# Substitutions in a minibinder against a Bosea thioesterase superfamily protein

The surface covered by this binder consisted of an exposed β-strand edge, an adjacent helix and nearby loops. It belonged to a thioesterase superfamily protein from an unclassified Bosea, and the binder was an 83-residue miniprotein. All structures and effects on binding described here were computed rather than measured, and may be mistaken.

Target sequence: MTCSIDPSERDATERVLSREPFIVRRCARWAECDPAGVVHTGRFGDYALSATDLFRAHVIGRDWHRRNSSAGFGSPAKAISLVFHSPLWPGDQFDIAVFVGEIRVRSMDLLLSATRSDDGRAIFRGRLSSICVTAEDRTVAMPWPDDYRERYRSYARHVPVPADLQQMGP

Starting binder sequence: SWNDDPGKPIVRLRFPYALLEVAVTERKDGLVRILVTISRFENPDDTEPTVIDQRVVDLPDGPTILDIRNAGLDVLAEFEAEQ

Backbone model:
Amino acid sequence: MTCSIDPSERDATERVLSREPFIVRRCARWAECDPAGVVHTGRFGDYALSATDLFRAHVIGRDWHRRNSSAGFGSPAKAISLVFHSPLWPGDQFDIAVFVGEIRVRSMDLLLSATRSDDGRAIFRGRLSSICVTAEDRTVAMPWPDDYRERYRSYARHVPVPADLQQMGP
Amino acid sequence: SWNDDPGKPIVRLRFPYALLEVAVTERKDGLVRILVTISRFENPDDTEPTVIDQRVVDLPDGPTILDIRNAGLDVLAEFEAEQ
Repeated sequence: MTCSIDPSERDATERVLSREPFIVRRCARWAECDPAGVVHTGRFGDYALSATDLFRAHVIGRDWHRRNSSAGFGSPAKAISLVFHSPLWPGDQFDIAVFVGEIRVRSMDLLLSATRSDDGRAIFRGRLSSICVTAEDRTVAMPWPDDYRERYRSYARHVPVPADLQQMGP
Repeated sequence: SWNDDPGKPIVRLRFPYALLEVAVTERKDGLVRILVTISRFENPDDTEPTVIDQRVVDLPDGPTILDIRNAGLDVLAEFEAEQ
């Protein structure tokens, strides 16, 4: 199964397939590949961040950036860890499933499993850690607002972390 | 600062035979100093790497996680070109 590269479909490069578990389907494009025809490893971080932005829109709401800022906080990425299992080539279609890992007072982990859409082969696994910071001074961490944290806990109760992702190290 | 565990990697990219790690080591005078560590494994299943290179890079203040990752990947590319 290969992705469409028709220009009229550019805006459909990512789409949500499922909300529990949260799964985003994406195509690897030529612009994302190096001269050898393989997706540049730097793109996997971009795929991960894009999927988690869509996940936040699902959990919090499509205006989550503005709502957080208006409420006095932000949630930048503080760390990213990826384990690469297999390459991607242009036209490959793949799915990124998102899970909630540990939720801490001022930070939390999202865990990701990227697999090929055609056969489920692992492409990468990831852990993205975010931190709650004041909007006024983004170098200052603060506790997550209770309602924000509870939305992630609610998802986690309905969508357990797969065993292979539970073993993601720091 | 919320990134106050100096030397702890905040970017870790594990390839079958290599590991790229990037840690923030210092924030001073409008600069962020990162340490980029390149390690090698003998086998894809190994958990214990051998460090084969380390480089220090200074970034302008306020880098995103992507800026830090990209700096690390640039170091890796430079290292590979030197081999």

In the starting model, the binder's first strand paired with the target's strand at Ile80, Leu82 and Phe84, while the binder's helix lay against the target's helix. Each variant was made from the running best and compared with it.

## Val11Leu

Val11, in the binder's first strand, rested against target Ile80. With leucine there, the variant scored far below the starting design. Leu11 still touched Ile80, so the contacts did not explain the drop, although valine's stronger preference for strands may have mattered.

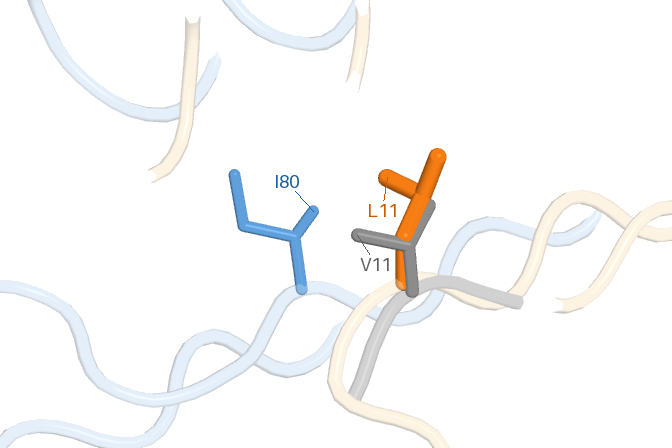
Val11Leu beside target Ile80, with the old side chain in gray, the new one in orange and the target's residues in blue. In every panel, a dashed line is a polar contact in that particular model; the text goes by what most predictions agree on, which may be fewer bonds.

## Ile65Asn

Ile65, in the binder's helix, packed against target Ala77 and Ile80. Asparagine made the design far less likely to bind, by the model, and no reliable placement emerged. A polar amide probably suited this hydrophobic patch poorly.

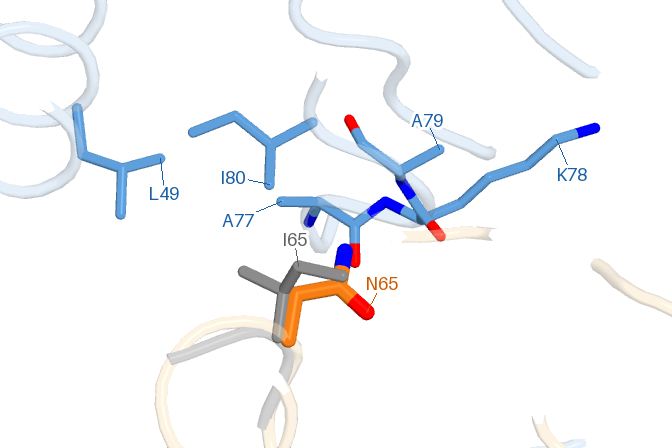
Ile65Asn, laid onto the earlier pose, near target Leu49, Ala77 and Ile80.

## Trp2Phe/Val11His/Arg12Met

Binder loop residue Trp2 touched target Lys78, Ile131, Val133 and Thr139, and hydrogen-bonded to the backbone of Arg138 and Thr139. Val11 met target Ile80, while Arg12 paired with the backbone of target Ile80 and Leu82 and touched Ser81. The variant ranked far lower than the starting design. Its position on the target was uncertain, and no single substitution could be blamed.

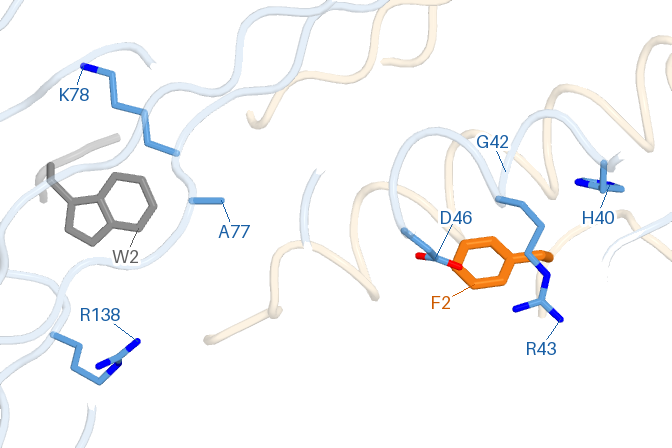
Trp2Phe, laid onto the earlier pose, with target residues including Asp46, Lys78 and Arg138.

## Ala18Val

Ala18, in the binder's second strand, had no lasting contact with the target. The valine variant scored above the starting design and became the running best. Val18 also stayed off the target, although binder Trp2 gained a contact with target Ala141. The benefit was presumably indirect, perhaps from a β-branched residue steadying the sheet.

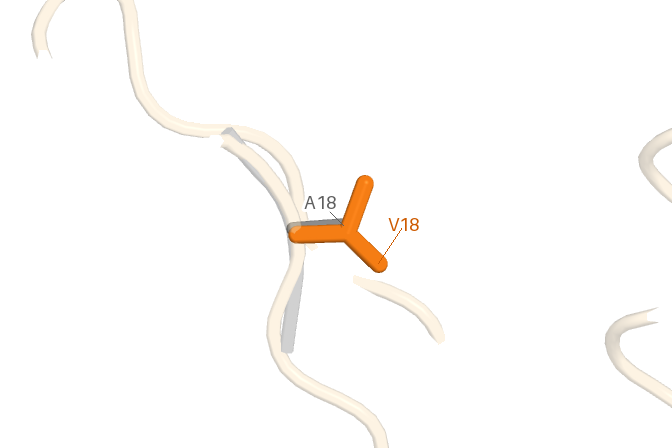
Ala18Val, with no target residue close enough to be drawn.

## Val11Leu with Val18 present

Binder Val11, the neighbor of target Ile80, was again replaced by leucine. The result ranked lower than the running best. Leu11 only grazed Ile80, and contacts from binder Trp2 to target Ala141 and from binder Ile65 to target Ala79 disappeared. The longer side chain may have disturbed how the binder sat.

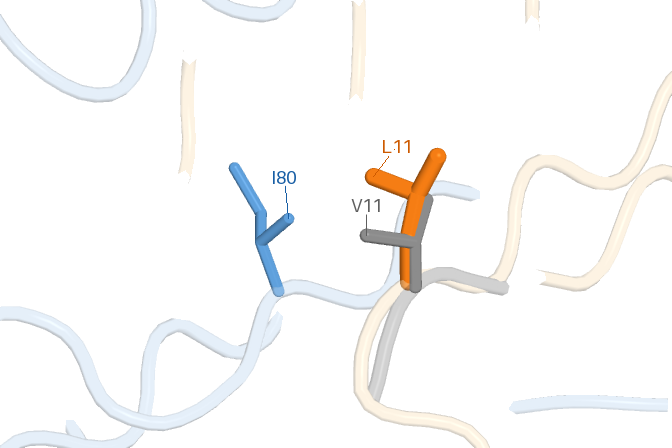
Val11Leu beside target Ile80.

## Ile10Pro

Ile10, in the binder's first strand, touched target Ala79 and paired with the backbone of Ile80. By the model, the proline variant was far less likely to bind. It had no dependable pose. Proline lacks a backbone amide hydrogen and restricts the chain's shape, so it probably disrupted the strand pairing.

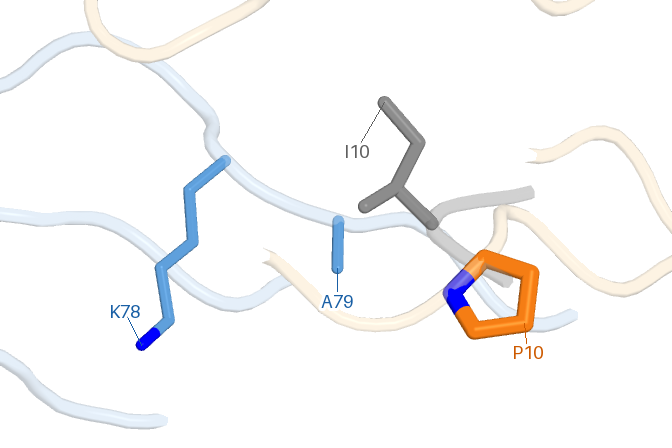
Ile10Pro, laid onto the earlier pose, near target Lys78 and Ala79.

## Pro9Asn

Pro9, at the start of the same strand, made no persistent target contact. Asparagine ranked higher and joined Val18 in the running best. Asn9 hydrogen-bonded to the backbone of target Lys78, plausibly securing the end of the paired strand.

The binder's preceding loop also changed partners. Trp2 gained a backbone hydrogen bond to target Lys78 and contact with Ala79, while leaving Ile131, Val133 and Arg138. Binder Asn3 reached target Arg104.

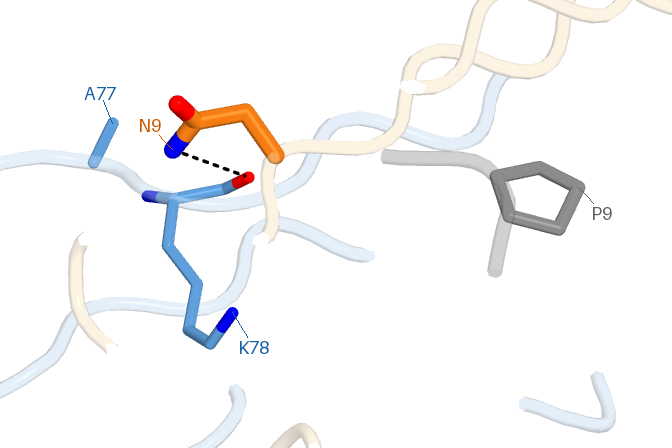
Pro9Asn near target Ala77 and Lys78, with the old binder laid onto the new pose.

## Leu13Val

From the binder's first strand, Leu13 lay against target Leu82 and Phe84. Shortening it to valine gave a variant that scored far below the running best and could not be placed with confidence. Although valine favors strands, it probably lacked the reach to cover these hydrophobic side chains.

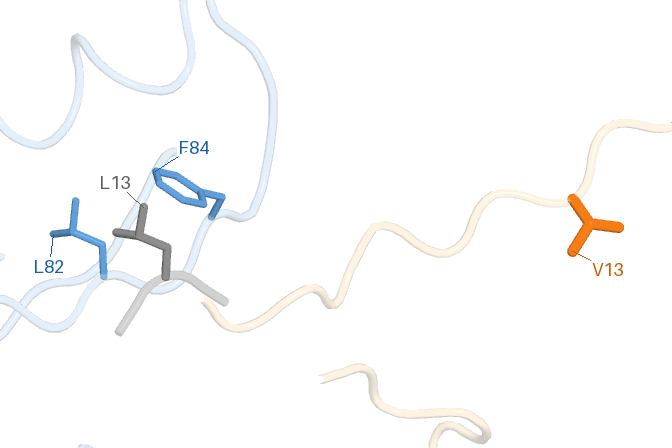
Leu13Val, laid onto the earlier pose, beside target Leu82 and Phe84.

## Asn9Ser/Arg12Leu/Leu73Ile

In the binder, Asn9 bonded to the backbone of target Lys78, Arg12 paired with target Ile80 and Leu82, and helix residue Leu73 brushed target Gly42. Together the substitutions ranked far lower, leaving no trustworthy pose. Serine may have been too short to keep the Asn9 bond, but the three effects could not be separated.

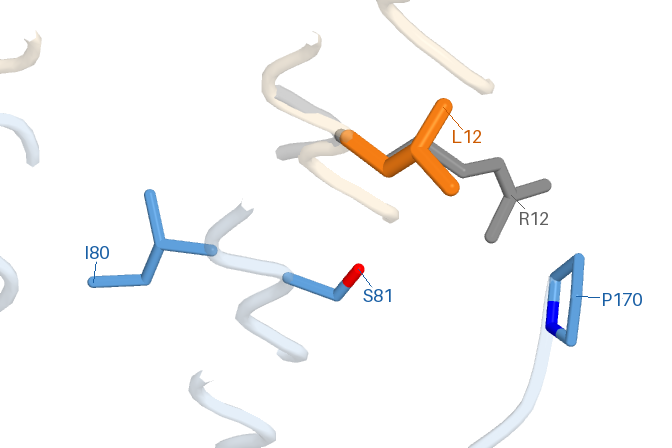
Arg12Leu near target Ile80, Ser81 and Pro170.

## Asp5Asn/Phe15Leu/Leu66Met

The backbone of binder loop residue Asp5 bonded to target Lys78. Strand residue Phe15 met target Thr41 and Phe84, and helix residue Leu66 met target Leu49. The model judged this variant far less likely to bind and settled on no clear arrangement. Loss of the aromatic ring was one possible cause, though it was never tested alone.

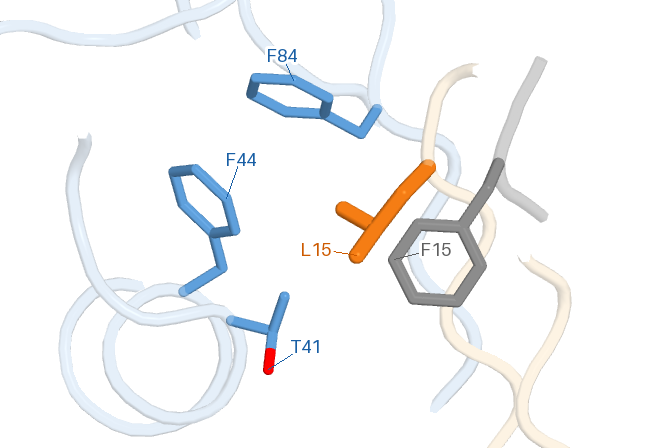
Phe15Leu near target Thr41, Phe44 and Phe84.

## Asp5Ile/Arg12Lys/Arg14Tyr

Binder Asp5 bonded to target Lys78, while Arg12 and Arg14 paired with the target strand and touched its Ser81 and Val83, respectively. This combination scored far below the running best. The binder shifted, and none of the new residues held a steady contact. Its Trp2, Asp4 and Pro6 also left target Ala79, Arg106 and Val133, respectively. Which substitution caused the move was unclear.

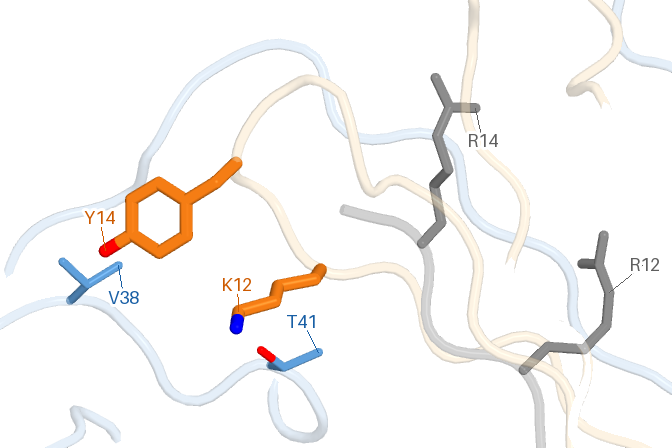
Arg12Lys/Arg14Tyr near target Val38 and Thr41, with the old binder laid onto the new pose.

## Trp2Glu

Binder Trp2 now touched target Lys78 and Ala79, with a backbone hydrogen bond to Lys78. Glutamate ranked about level with it and was not kept. Glu2 only skimmed Lys78, binder Asn3 lost target Arg104, and binder Ile65 lost target Lys78. Tolerance of so different a residue suggested that the indole contributed little at this stage.

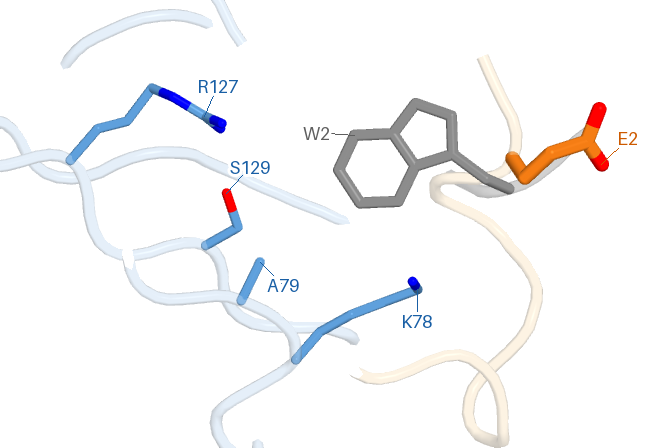
Trp2Glu near target Lys78, Ala79, Arg127 and Ser129.

## Arg12Tyr

Binder Arg12, which paired with target Ile80 and Leu82 and lay against Ser81, was next changed alone. The variant was about as likely to bind, by the model, and the running best stood. Tyr12 preserved those contacts and added target Pro170, while binder Trp2 lost target Ala79. The backbone seemed to matter most here, so losing arginine was unlikely by itself to explain the earlier drops.

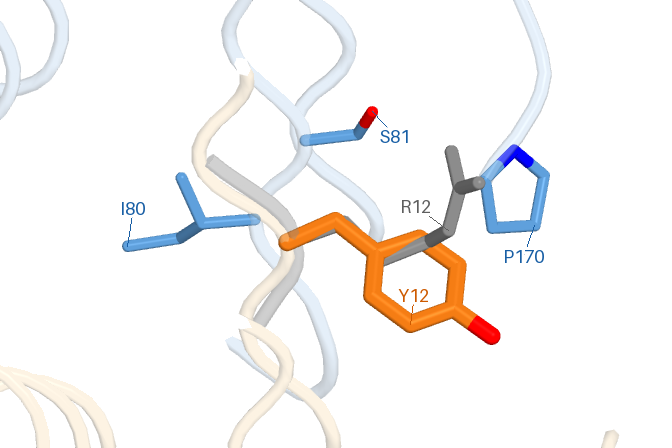
Arg12Tyr near target Ile80, Ser81 and Pro170.

## Val56Ile/Arg69Met/Asp74Ala

Arg69, in the binder's helix, formed a salt bridge with target Asp46 and a hydrogen bond to the backbone of Gly42. Binder Val56, in the fourth strand, and Asp74, in the helix, had no stable target contacts. The variant ranked higher, and all three substitutions were carried forward.

Met69 gave up the polar bonds and packed against target Gly42 and Gly45. Binder Leu66 gained target Gly45 and Asp46, Val11 gained packing on target Ile80, and Ile65 lost target Lys78. Glycines leave a helix surface open, which may have suited a flexible nonpolar side chain. Ile56 and Ala74 remained off the interface but could have helped through the fold, so methionine could not take sole credit.

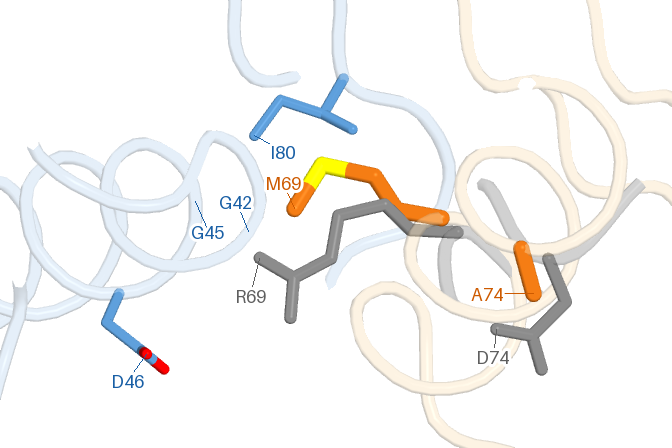
Arg69Met/Asp74Ala with target Gly42, Gly45, Asp46 and Ile80.

## Trp2Tyr

In the running best, Trp2 made only glancing contact with target Lys78. Tyrosine scored about the same and was not adopted. Tyr2 touched target Lys78, Arg104, Ser107 and Ser129, but these peripheral contacts apparently added little.

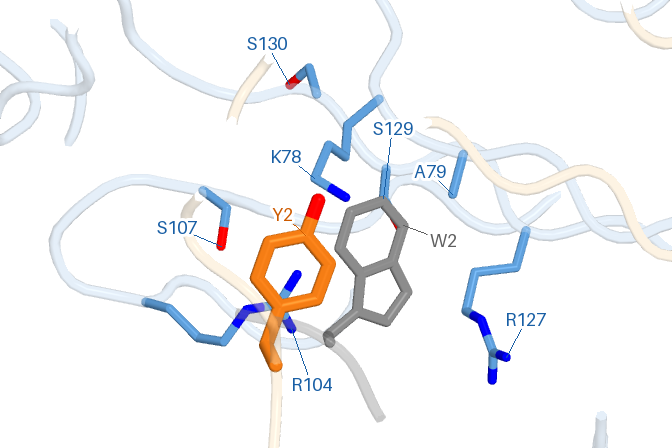
Trp2Tyr with target residues including Lys78, Arg104, Ser107 and Ser129.

## Ile10Val

Binder Ile10 now paired with the backbone of target Lys78 and Ile80. Substituting valine left the ranking essentially unchanged, and isoleucine stayed. Val10 kept the pairing, which suggested that a smaller side chain was acceptable if, unlike proline, it preserved the strand's hydrogen bonds.

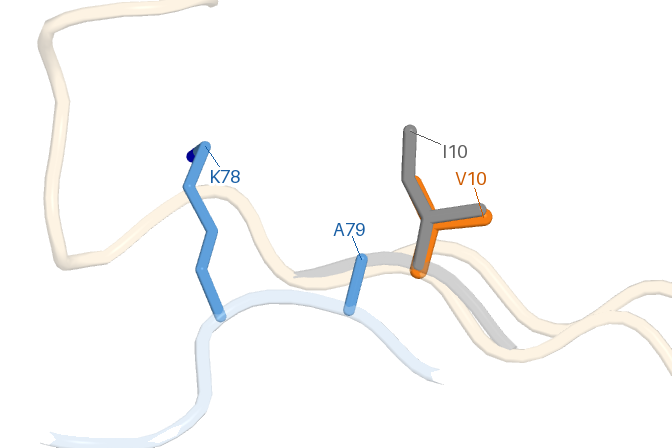
Ile10Val near target Lys78 and Ala79.

## Pro9Asn/Ala18Val/Val56Ile/Arg69Met/Asp74Ala

The best design overall carried these five substitutions. It ranked far higher than the starting design, and its interface was predicted with confidence.

Final binder sequence: SWNDDPGKNIVRLRFPYVLLEVAVTERKDGLVRILVTISRFENPDDTEPTVIDQRIVDLPDGPTILDIMNAGLAVLAEFEAEQ

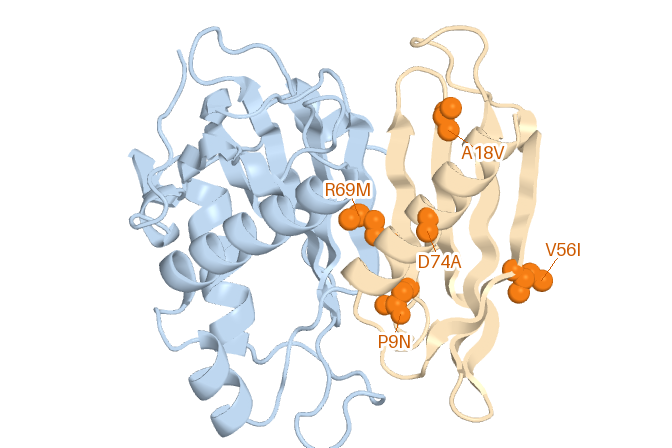
The final complex, with the target in pale blue, the binder in pale orange and side chains that differ from the start as orange spheres.

The predictions favored a binder strand whose positions 10, 12 and 14 paired with the target backbone from Lys78 to Phe84, preceded by a hydrogen-bonding asparagine at 9. Position 10 accepted isoleucine or valine, and position 12 arginine or tyrosine. Binder position 2 tolerated quite different side chains once Asn9 was present, and valine was preferred at 18, away from the interface.

Beside the paired backbones, the predictions favored well-fitted hydrophobic side chains: binder Val11 and Ile65 on target Ile80, and binder Leu13 on target Leu82 and Phe84. An aromatic residue at binder position 15, and nonpolar residues at 66 and 69 against the target helix, had support only from combined substitutions. The changes to avoid, by the model, were proline at binder position 10, leucine at 11, a shorter side chain at 13 and a polar one at 65.